Scientist: How does a nanobody grip a patch made mostly of hydrophobic side chains, prolines and glycines, with only a few polar groups to guide it? The target is a light-independent protochlorophyllide reductase subunit B-like C-terminal domain-containing protein from unclassified Candidatus Omnitrophota.

The target sequence is MDWEKSVEEKFKRLLEKVPVFLRGMAEEKVSRKAESLAGKEGRPQVTEKDMVDAFFAETPFGFHGPMKNDMKDLGIDYTKYGHVR

The starting nanobody is EVQLVESGGGLVQPGGSLTLSCAASGFTSSIGFMAWYRQAPGKKRELVAGIFDDGGTKYMDSVKGRFTISRDNAKNSVYLQMNSLRAEDTAVYYCAAVIVHNNRYFNYWGQGTLVTVSS

Folding the sequences together gives this model.
Amino acid sequence: MDWEKSVEEKFKRLLEKVPVFLRGMAEEKVSRKAESLAGKEGRPQVTEKDMVDAFFAETPFGFHGPMKNDMKDLGIDYTKYGHVR
Amino acid sequence: EVQLVESGGGLVQPGGSLTLSCAASGFTSSIGFMAWYRQAPGKKRELVAGIFDDGGTKYMDSVKGRFTISRDNAKNSVYLQMNSLRAEDTAVYYCAAVIVHNNRYFNYWGQGTLVTVSS
Repeated sequence: MDWEKSVEEKFKRLLEKVPVFLRGMAEEKVSRKAESLAGKEGRPQVTEKDMVDAFFAETPFGFHGPMKNDMKDLGIDYTKYGHVR
Repeated sequence: EVQLVESGGGLVQPGGSLTLSCAASGFTSSIGFMAWYRQAPGKKRELVAGIFDDGGTKYMDSVKGRFTISRDNAKNSVYLQMNSLRAEDTAVYYCAAVIVHNNRYFNYWGQGTLVTVSS
């Protein structure tokens, strides 16, 4: 499935912030979830909303704090997609 | 202050079994991920098995069906049951942990325990 170009770049930069121990697993789980979200709505591309929702869904709860900080550092406002600060 | 201490390594014959243990101490936050890595002489350190605090697991292909990772969250310990051991399993086995503290990731290694599989 295609990703919006800017979204794919942001995804790769977020993955670079994930601990190396976890990066491959995070890439697989998050990309699969994001593509599933786009596919459920019949959309041809993964959007920033899909990517952000996928990170929140697939990231273990104890890791949400660092994930939110990483998104803020990259200028990704997850609150506009309904996620709590 | 944070320490990971491995135990249970030793000399074992091919086809034998060992249980490795790793105890984590000196932390004030939950351990989100614990794992075993191994490094044979002249090779890169490689992931053997990992386990998340929610119980999700990951294994390298060559150990699937032979090794089982488990954790005891009350003791902050992780275990690797190694069955049907082979000569190629000979390595120093390292415990690894990812800890979240102050909304940051911290990675820790143990000192390693030697496993030798030989006749």

Colleague: All structures and outcomes here are computed predictions, and real binding may differ. Numbering is sequential along each chain, with no antibody scheme. Initially, the target's loop residue Phe21 meets binder Phe33, Tyr37, Ala96, Val98, Asn107 and Trp109. CDR2 lies against target Leu22, Met25 and Pro60, while CDR3 reaches the target helix carrying Phe63 and Pro66. Each variant mutates the reference, the best binder so far, and is compared with it.

Scientist: What happens with A96R and N103H, both in CDR3?

Colleague: The variant underperforms in silico. In the reference, Ala96 touches target Phe21, and Asn103 touches target Gly65 and Pro66. The variant cannot be placed reliably, so its contacts offer no explanation.

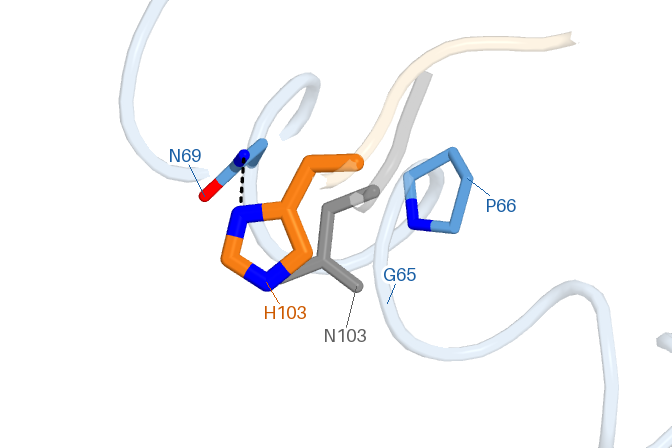
N103H beside target Gly65, Pro66 and Asn69, with the old side chain gray, the new one orange and target residues blue. In every panel, a dashed line is a polar contact in that particular model; a bond that most other predictions lack is treated as absent in the text.

Scientist: And G32E in CDR1, with A96M?

Colleague: It ties in silico, so the reference stays. Glu32 rests on target Gly62 and Phe63, where glycine only grazes Phe63. Met96 keeps alanine's contact with target Phe21, suggesting room for a flexible side chain.

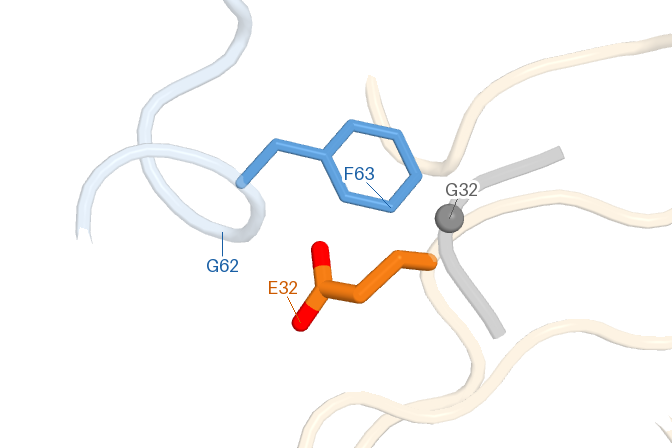
G32E beside target Gly62 and Phe63.

Scientist: What about D53M in CDR2, with N103K?

Colleague: The predicted result is about level, and neither is kept. Position 53 has no stable target contact either way. Lys103 stays on target Gly65 and trades Pro66 for Asn69.

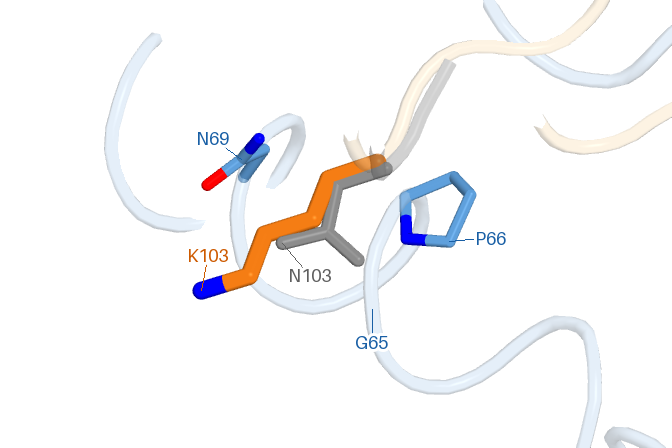
N103K with target Gly65, Pro66 and Asn69.

Scientist: How do F33Y in CDR1 and V100I in CDR3 fare?

Colleague: This pair outperforms in silico and becomes the reference. Tyr33 retains target Phe21 and Leu22 and adds Phe63. Ile100, like valine, sits on target Phe63 and Pro66, and binder Asn107 gains target Pro19. Slightly larger side chains may fill this hydrophobic surface better, though neither mutation can be credited alone.

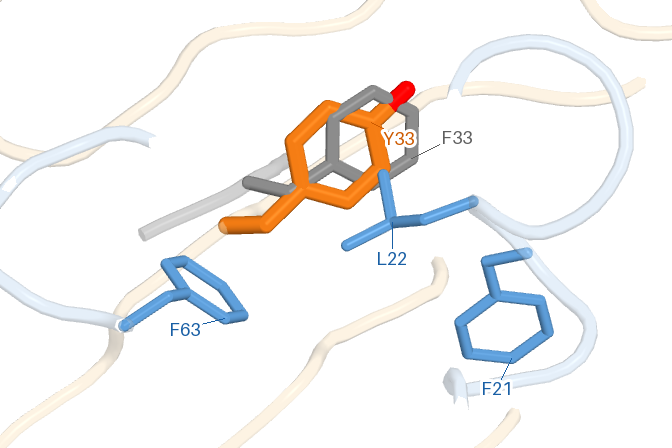
F33Y among target Phe21, Leu22 and Phe63.

Scientist: What of S29G in CDR1 and F52W in CDR2?

Colleague: Together they outperform in silico, and both carry forward. Neither residue at 29 steadily touches the target. Trp52 covers target Leu22, Met25 and Pro60, as phenylalanine does, but loses Phe63. Its broader ring may suit that nonpolar patch, although the contacts alone don't explain the gain.

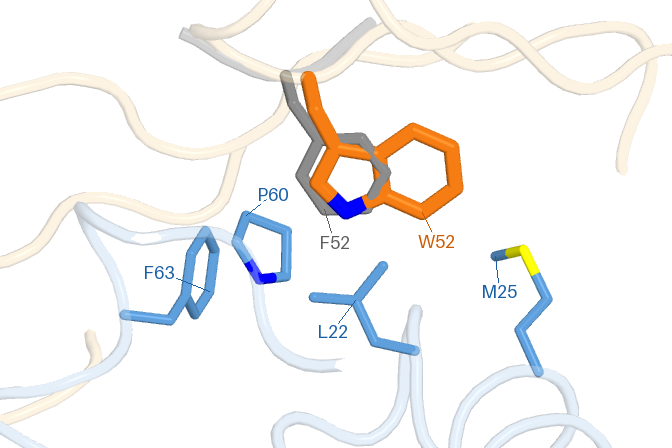
F52W against target Leu22, Met25, Pro60 and Phe63.

Scientist: Suppose CDR3 takes N103D, Y105D and N107D.

Colleague: That variant outperforms the reference in silico and replaces it. Asp103 keeps target Gly65 and adds a backbone hydrogen bond with Asn69. Asp105 retains target Pro19 but gives up Phe63 and Pro66, while binder Tyr33 picks up Phe63. Asp107 keeps target Phe21, adds Pro19 and hydrogen-bonds to the Val20 backbone. The new hydrogen bonds plausibly help position the loop.

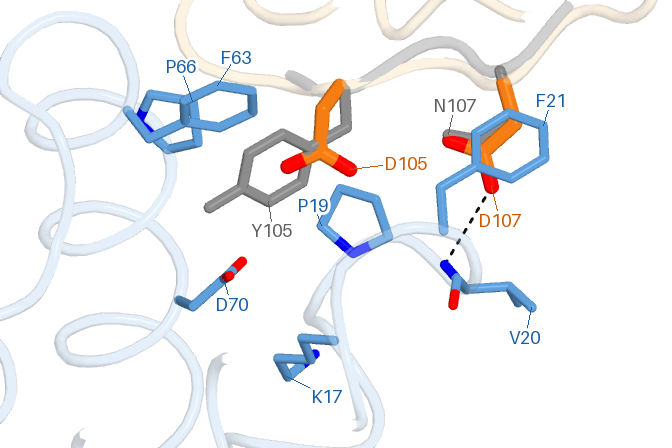
Y105D and N107D near target Pro19, Val20, Phe21, Phe63 and Pro66.

Scientist: What follows from D53S and D103F?

Colleague: They underperform badly in silico, with no dependable pose. Asp53 only brushes target Gly62, whereas Asp103 bonds with target Asn69. A bulky ring at 103 might disturb that arrangement, but the mutations aren't separated.

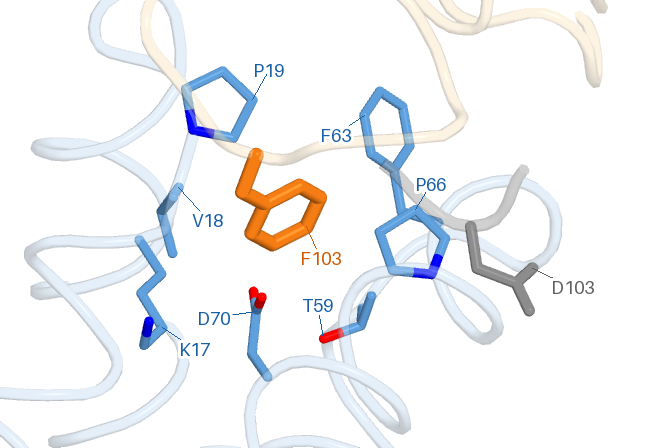
D103F laid onto the reference pose, with target residues including Pro19, Phe63, Pro66 and Asp70.

Scientist: And Y33F with I100R?

Colleague: In silico, the variant underperforms by a wide margin. Phe33 keeps target Phe21 and Leu22 but loses Phe63. Arg100 retains target Phe63 and Pro66 and hydrogen-bonds to the Gly62 backbone, while binder Asp105 gains Pro66. Placing a charge on this nonpolar surface may cost more than the bond repays.

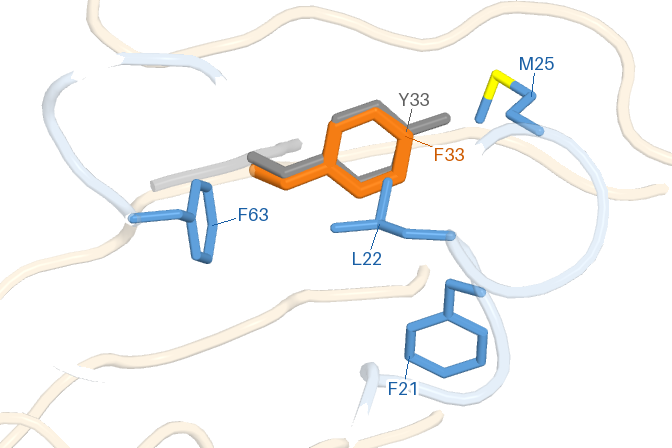
Y33F with target Phe21, Leu22, Met25 and Phe63.

Scientist: How about A96L, D103L and D105M?

Colleague: The trio underperforms in silico. Met105 extends from target Pro19 onto Phe63 and Pro66, but Leu96 scarcely meets target Phe21. Leu103 touches target Gly65 and Asn69 without the hydrogen bond, and binder Asp107 loses its bond to target Val20. Added hydrophobic contact apparently fails to compensate.

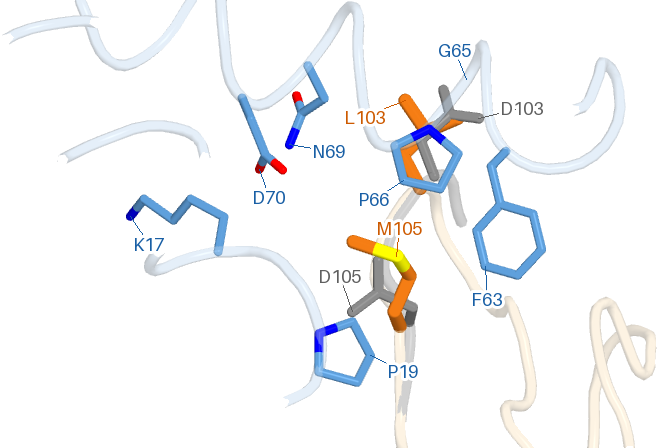
D105M and D103L near target Pro19, Phe63, Gly65, Pro66 and Asn69.

Scientist: What do D53E and, in CDR3, R104K do?

Colleague: They roughly match the reference in silico and aren't kept. Glu53 has no lasting contact. Lys104 loses arginine's salt bridge to target Asp73, merely skimming Pro66 and Asn69, and binder Asp103 loses its hydrogen bond. Those two links therefore seem dispensable here.

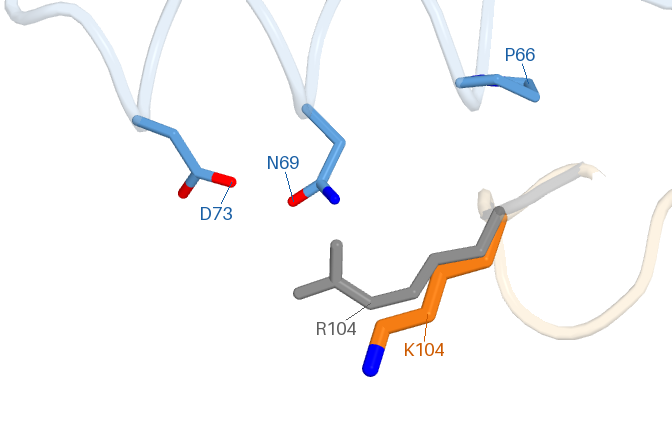
R104K beside target Pro66, Asn69 and Asp73.

Scientist: And W52F, R104S and D105Y together?

Colleague: That combination underperforms in silico. Phe52 adds target Phe63, and Tyr105 spreads from target Pro19 onto Lys17, Val18, Phe63 and Pro66, hydrogen-bonding to Asp70. However, Ser104 loses the salt bridge, binder Tyr33 leaves target Phe21, and binder Asp103 loses its bond. A wider footprint at one position may come at its neighbors' expense.

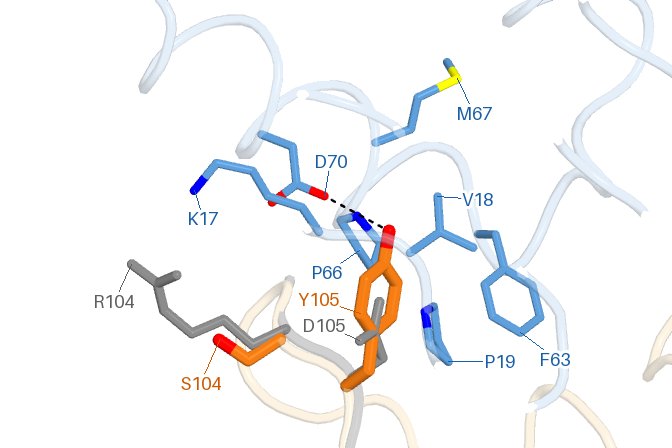
D105Y and R104S with target Lys17, Val18, Pro19, Phe63, Pro66 and Asp70.

Scientist: What about K58W in CDR2 and Y108F in CDR3?

Colleague: The pair underperforms heavily in silico. Trp58 lies on target Met25 as lysine does, and position 108 still only grazes target Phe21. These unchanged contacts don't explain the drop.

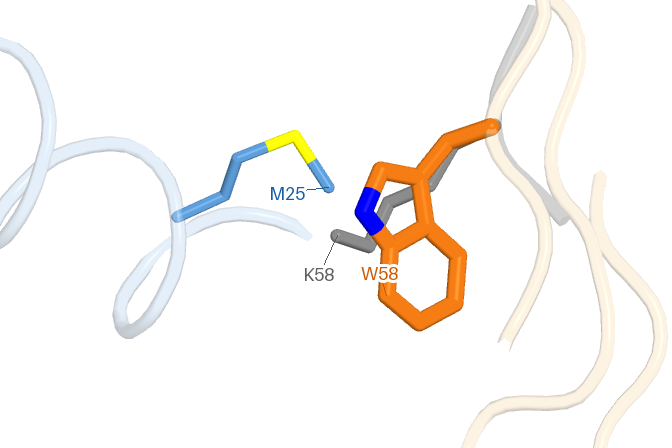
K58W beside target Met25.

Scientist: How does G32N with D107L compare?

Colleague: It greatly underperforms in silico, and its placement is uncertain. In the reference, Gly32 lightly meets target Phe63, and Asp107 bonds to the backbone of target Val20. Leucine's side chain cannot hydrogen-bond, which may matter, though Asn32 could also contribute.

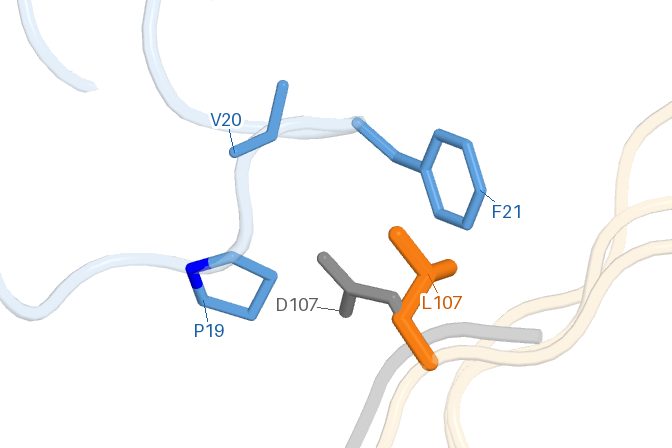
D107L laid onto the reference pose, near target Pro19, Val20 and Phe21.

Scientist: And A97E with D107I, both in CDR3?

Colleague: This variant also underperforms severely in silico, without a trustworthy pose. Glutamate puts a larger, charged group where alanine just brushes target Phe21. Isoleucine removes the polar group beside the target's Pro19 to Phe21 loop. Either could be responsible.

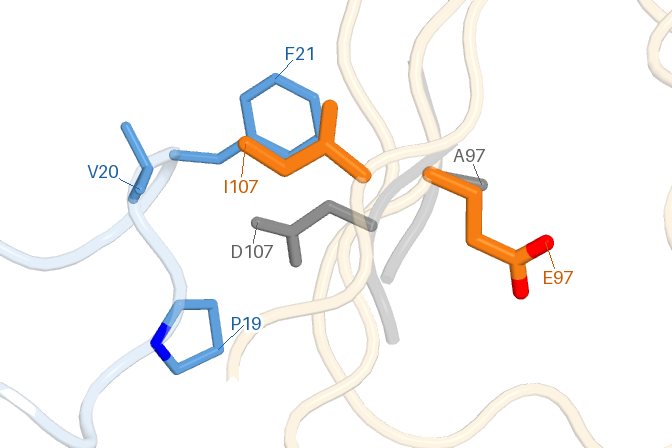
D107I and A97E laid onto the reference pose, with target Pro19, Val20 and Phe21.

Scientist: What happens with W52V, D103H and Y108M?

Colleague: They underperform sharply in silico. His103 preserves aspartate's contacts, and Met108 remains marginal. Val52, however, loses target Met25 and Pro60 and hardly reaches Leu22. Binder Tyr33, Lys58 and Asp107 also lose target Phe63, Met25 and Pro19, respectively. Valine is probably too small to cover tryptophan's patch.

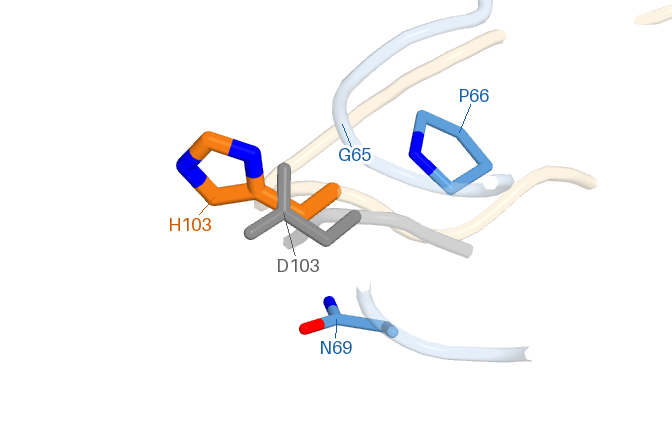
D103H with target Gly65, Pro66 and Asn69.

Scientist: What about G32A and D105Y?

Colleague: By a large margin, the variant underperforms in silico. Ala32 makes fuller contact with target Phe63, and Tyr105 again spans target Lys17, Val18, Pro19, Phe63 and Pro66. Binder Asp103 gains target Pro66, but binder Tyr33 and Trp52 lose target Phe63 and Pro60, respectively. Crowding around Phe63 may displace them.

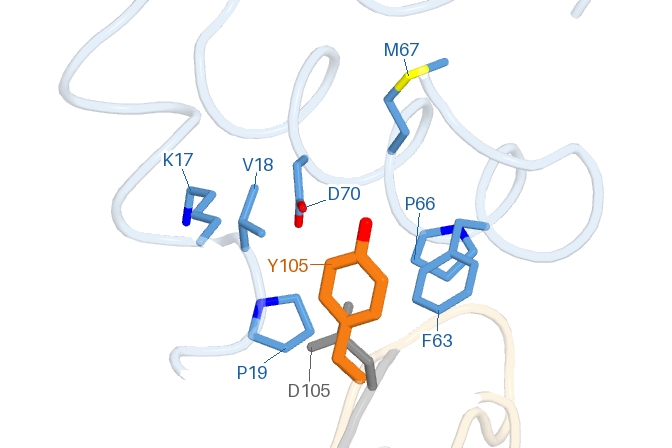
D105Y near target Lys17, Val18, Pro19, Phe63 and Pro66.

Scientist: And D105Y with W52F and, in CDR1, M34Q?

Colleague: This set underperforms in silico. Position 34 makes no steady target contact either way, and Phe52 keeps tryptophan's partners. Tyr105 spreads as before, while binder Tyr33 loses target Phe63. Each return of Tyr105 coincides with a lost Tyr33 contact, hinting that the rings compete.

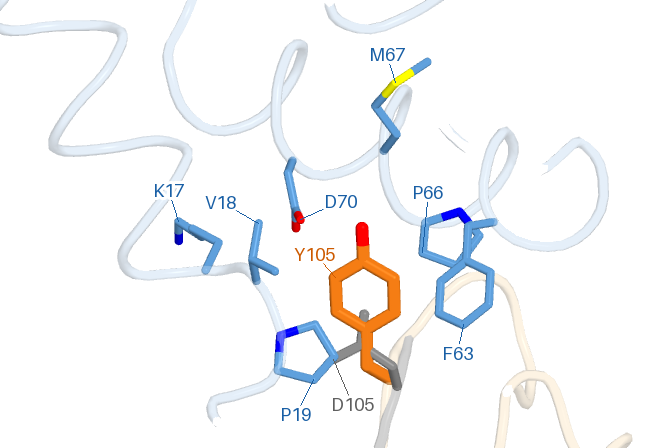
D105Y among target Lys17, Val18, Pro19, Phe63, Pro66, Met67 and Asp70.

Scientist: How do W52Y, R104Y and D107I fare?

Colleague: They underperform markedly in silico, and no reliable complex emerges. They shrink the ring facing target Met25, remove the charge pairing with target Asp73 and take away the polar group beside target Val20. Every variant with leucine or isoleucine at 107 fares similarly, though always alongside other mutations.

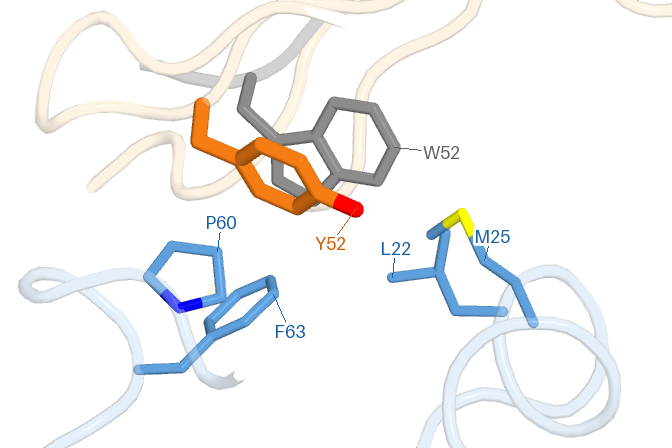
W52Y with target Leu22, Met25, Pro60 and Phe63.

Scientist: What do D105T and D107N give?

Colleague: The variant outperforms in silico and becomes the reference. Thr105 keeps target Pro19 and adds Phe63 and Pro66, while binder Tyr33 retains its partners. Asn107 holds target Phe21 but gives up Pro19 and the Val20 bond, so that bond appears optional. Compact threonine may fill the space without crowding, though the two effects aren't separated.

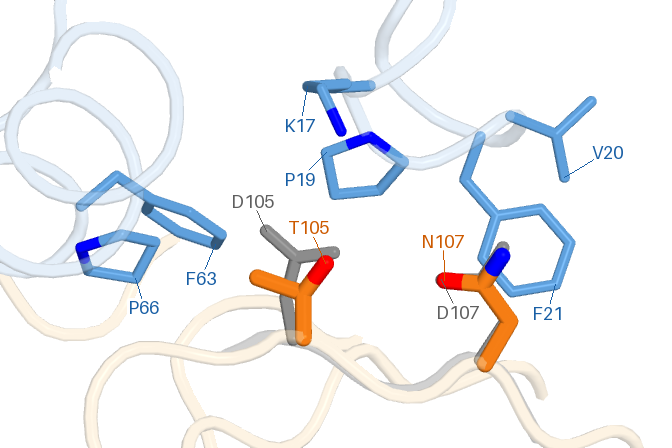
D105T and D107N near target Pro19, Val20, Phe21, Phe63 and Pro66.

Scientist: Which design ranks highest overall?

Colleague: That one, which far outperforms the start in silico. It differs by S29G, F33Y, F52W, V100I, N103D and Y105T, and its interface is confidently predicted.

Its sequence is EVQLVESGGGLVQPGGSLTLSCAASGFTGSIGYMAWYRQAPGKKRELVAGIWDDGGTKYMDSVKGRFTISRDNAKNSVYLQMNSLRAEDTAVYYCAAVIIHNDRTFNYWGQGTLVTVSS

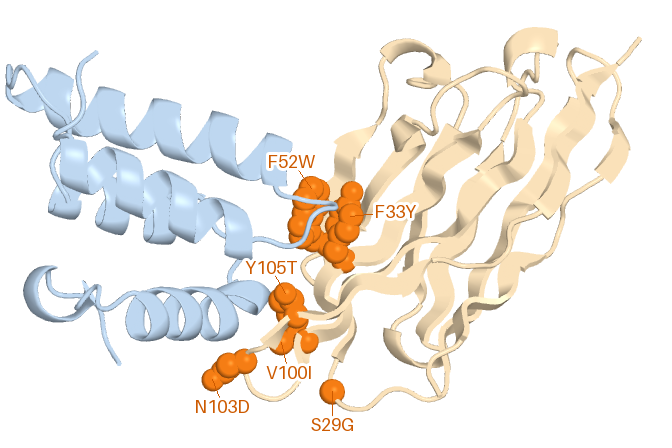
The whole final complex, with the target pale blue, the binder pale orange and side chains that differ from the start as orange spheres.

Scientist: So what does this target want from a binder?

Colleague: The predictions favor a closely fitted hydrophobic center. Target Phe21 is surrounded by binder Tyr33, Ala96, Val98 and Asn107, plus framework Tyr37 and Trp109. A large aromatic, Trp52, covers target Leu22, Met25, Pro60 and Phe63, with binder Lys58 also on Met25. Aliphatic Ile100 and compact Thr105 meet target Phe63 and Pro66.

Around that center they favor polar residues: asparagine or aspartate at binder 107, and Asp103 beside target Asn69. Binder Arg104 pairs with target Asp73, though lysine appears tolerated. They disfavor a small residue at 52, arginine at 100, a return to tyrosine at 105, leucine or isoleucine at 107, and K58W paired with Y108F. Because the mutations come in groups, each single-position preference remains an inference.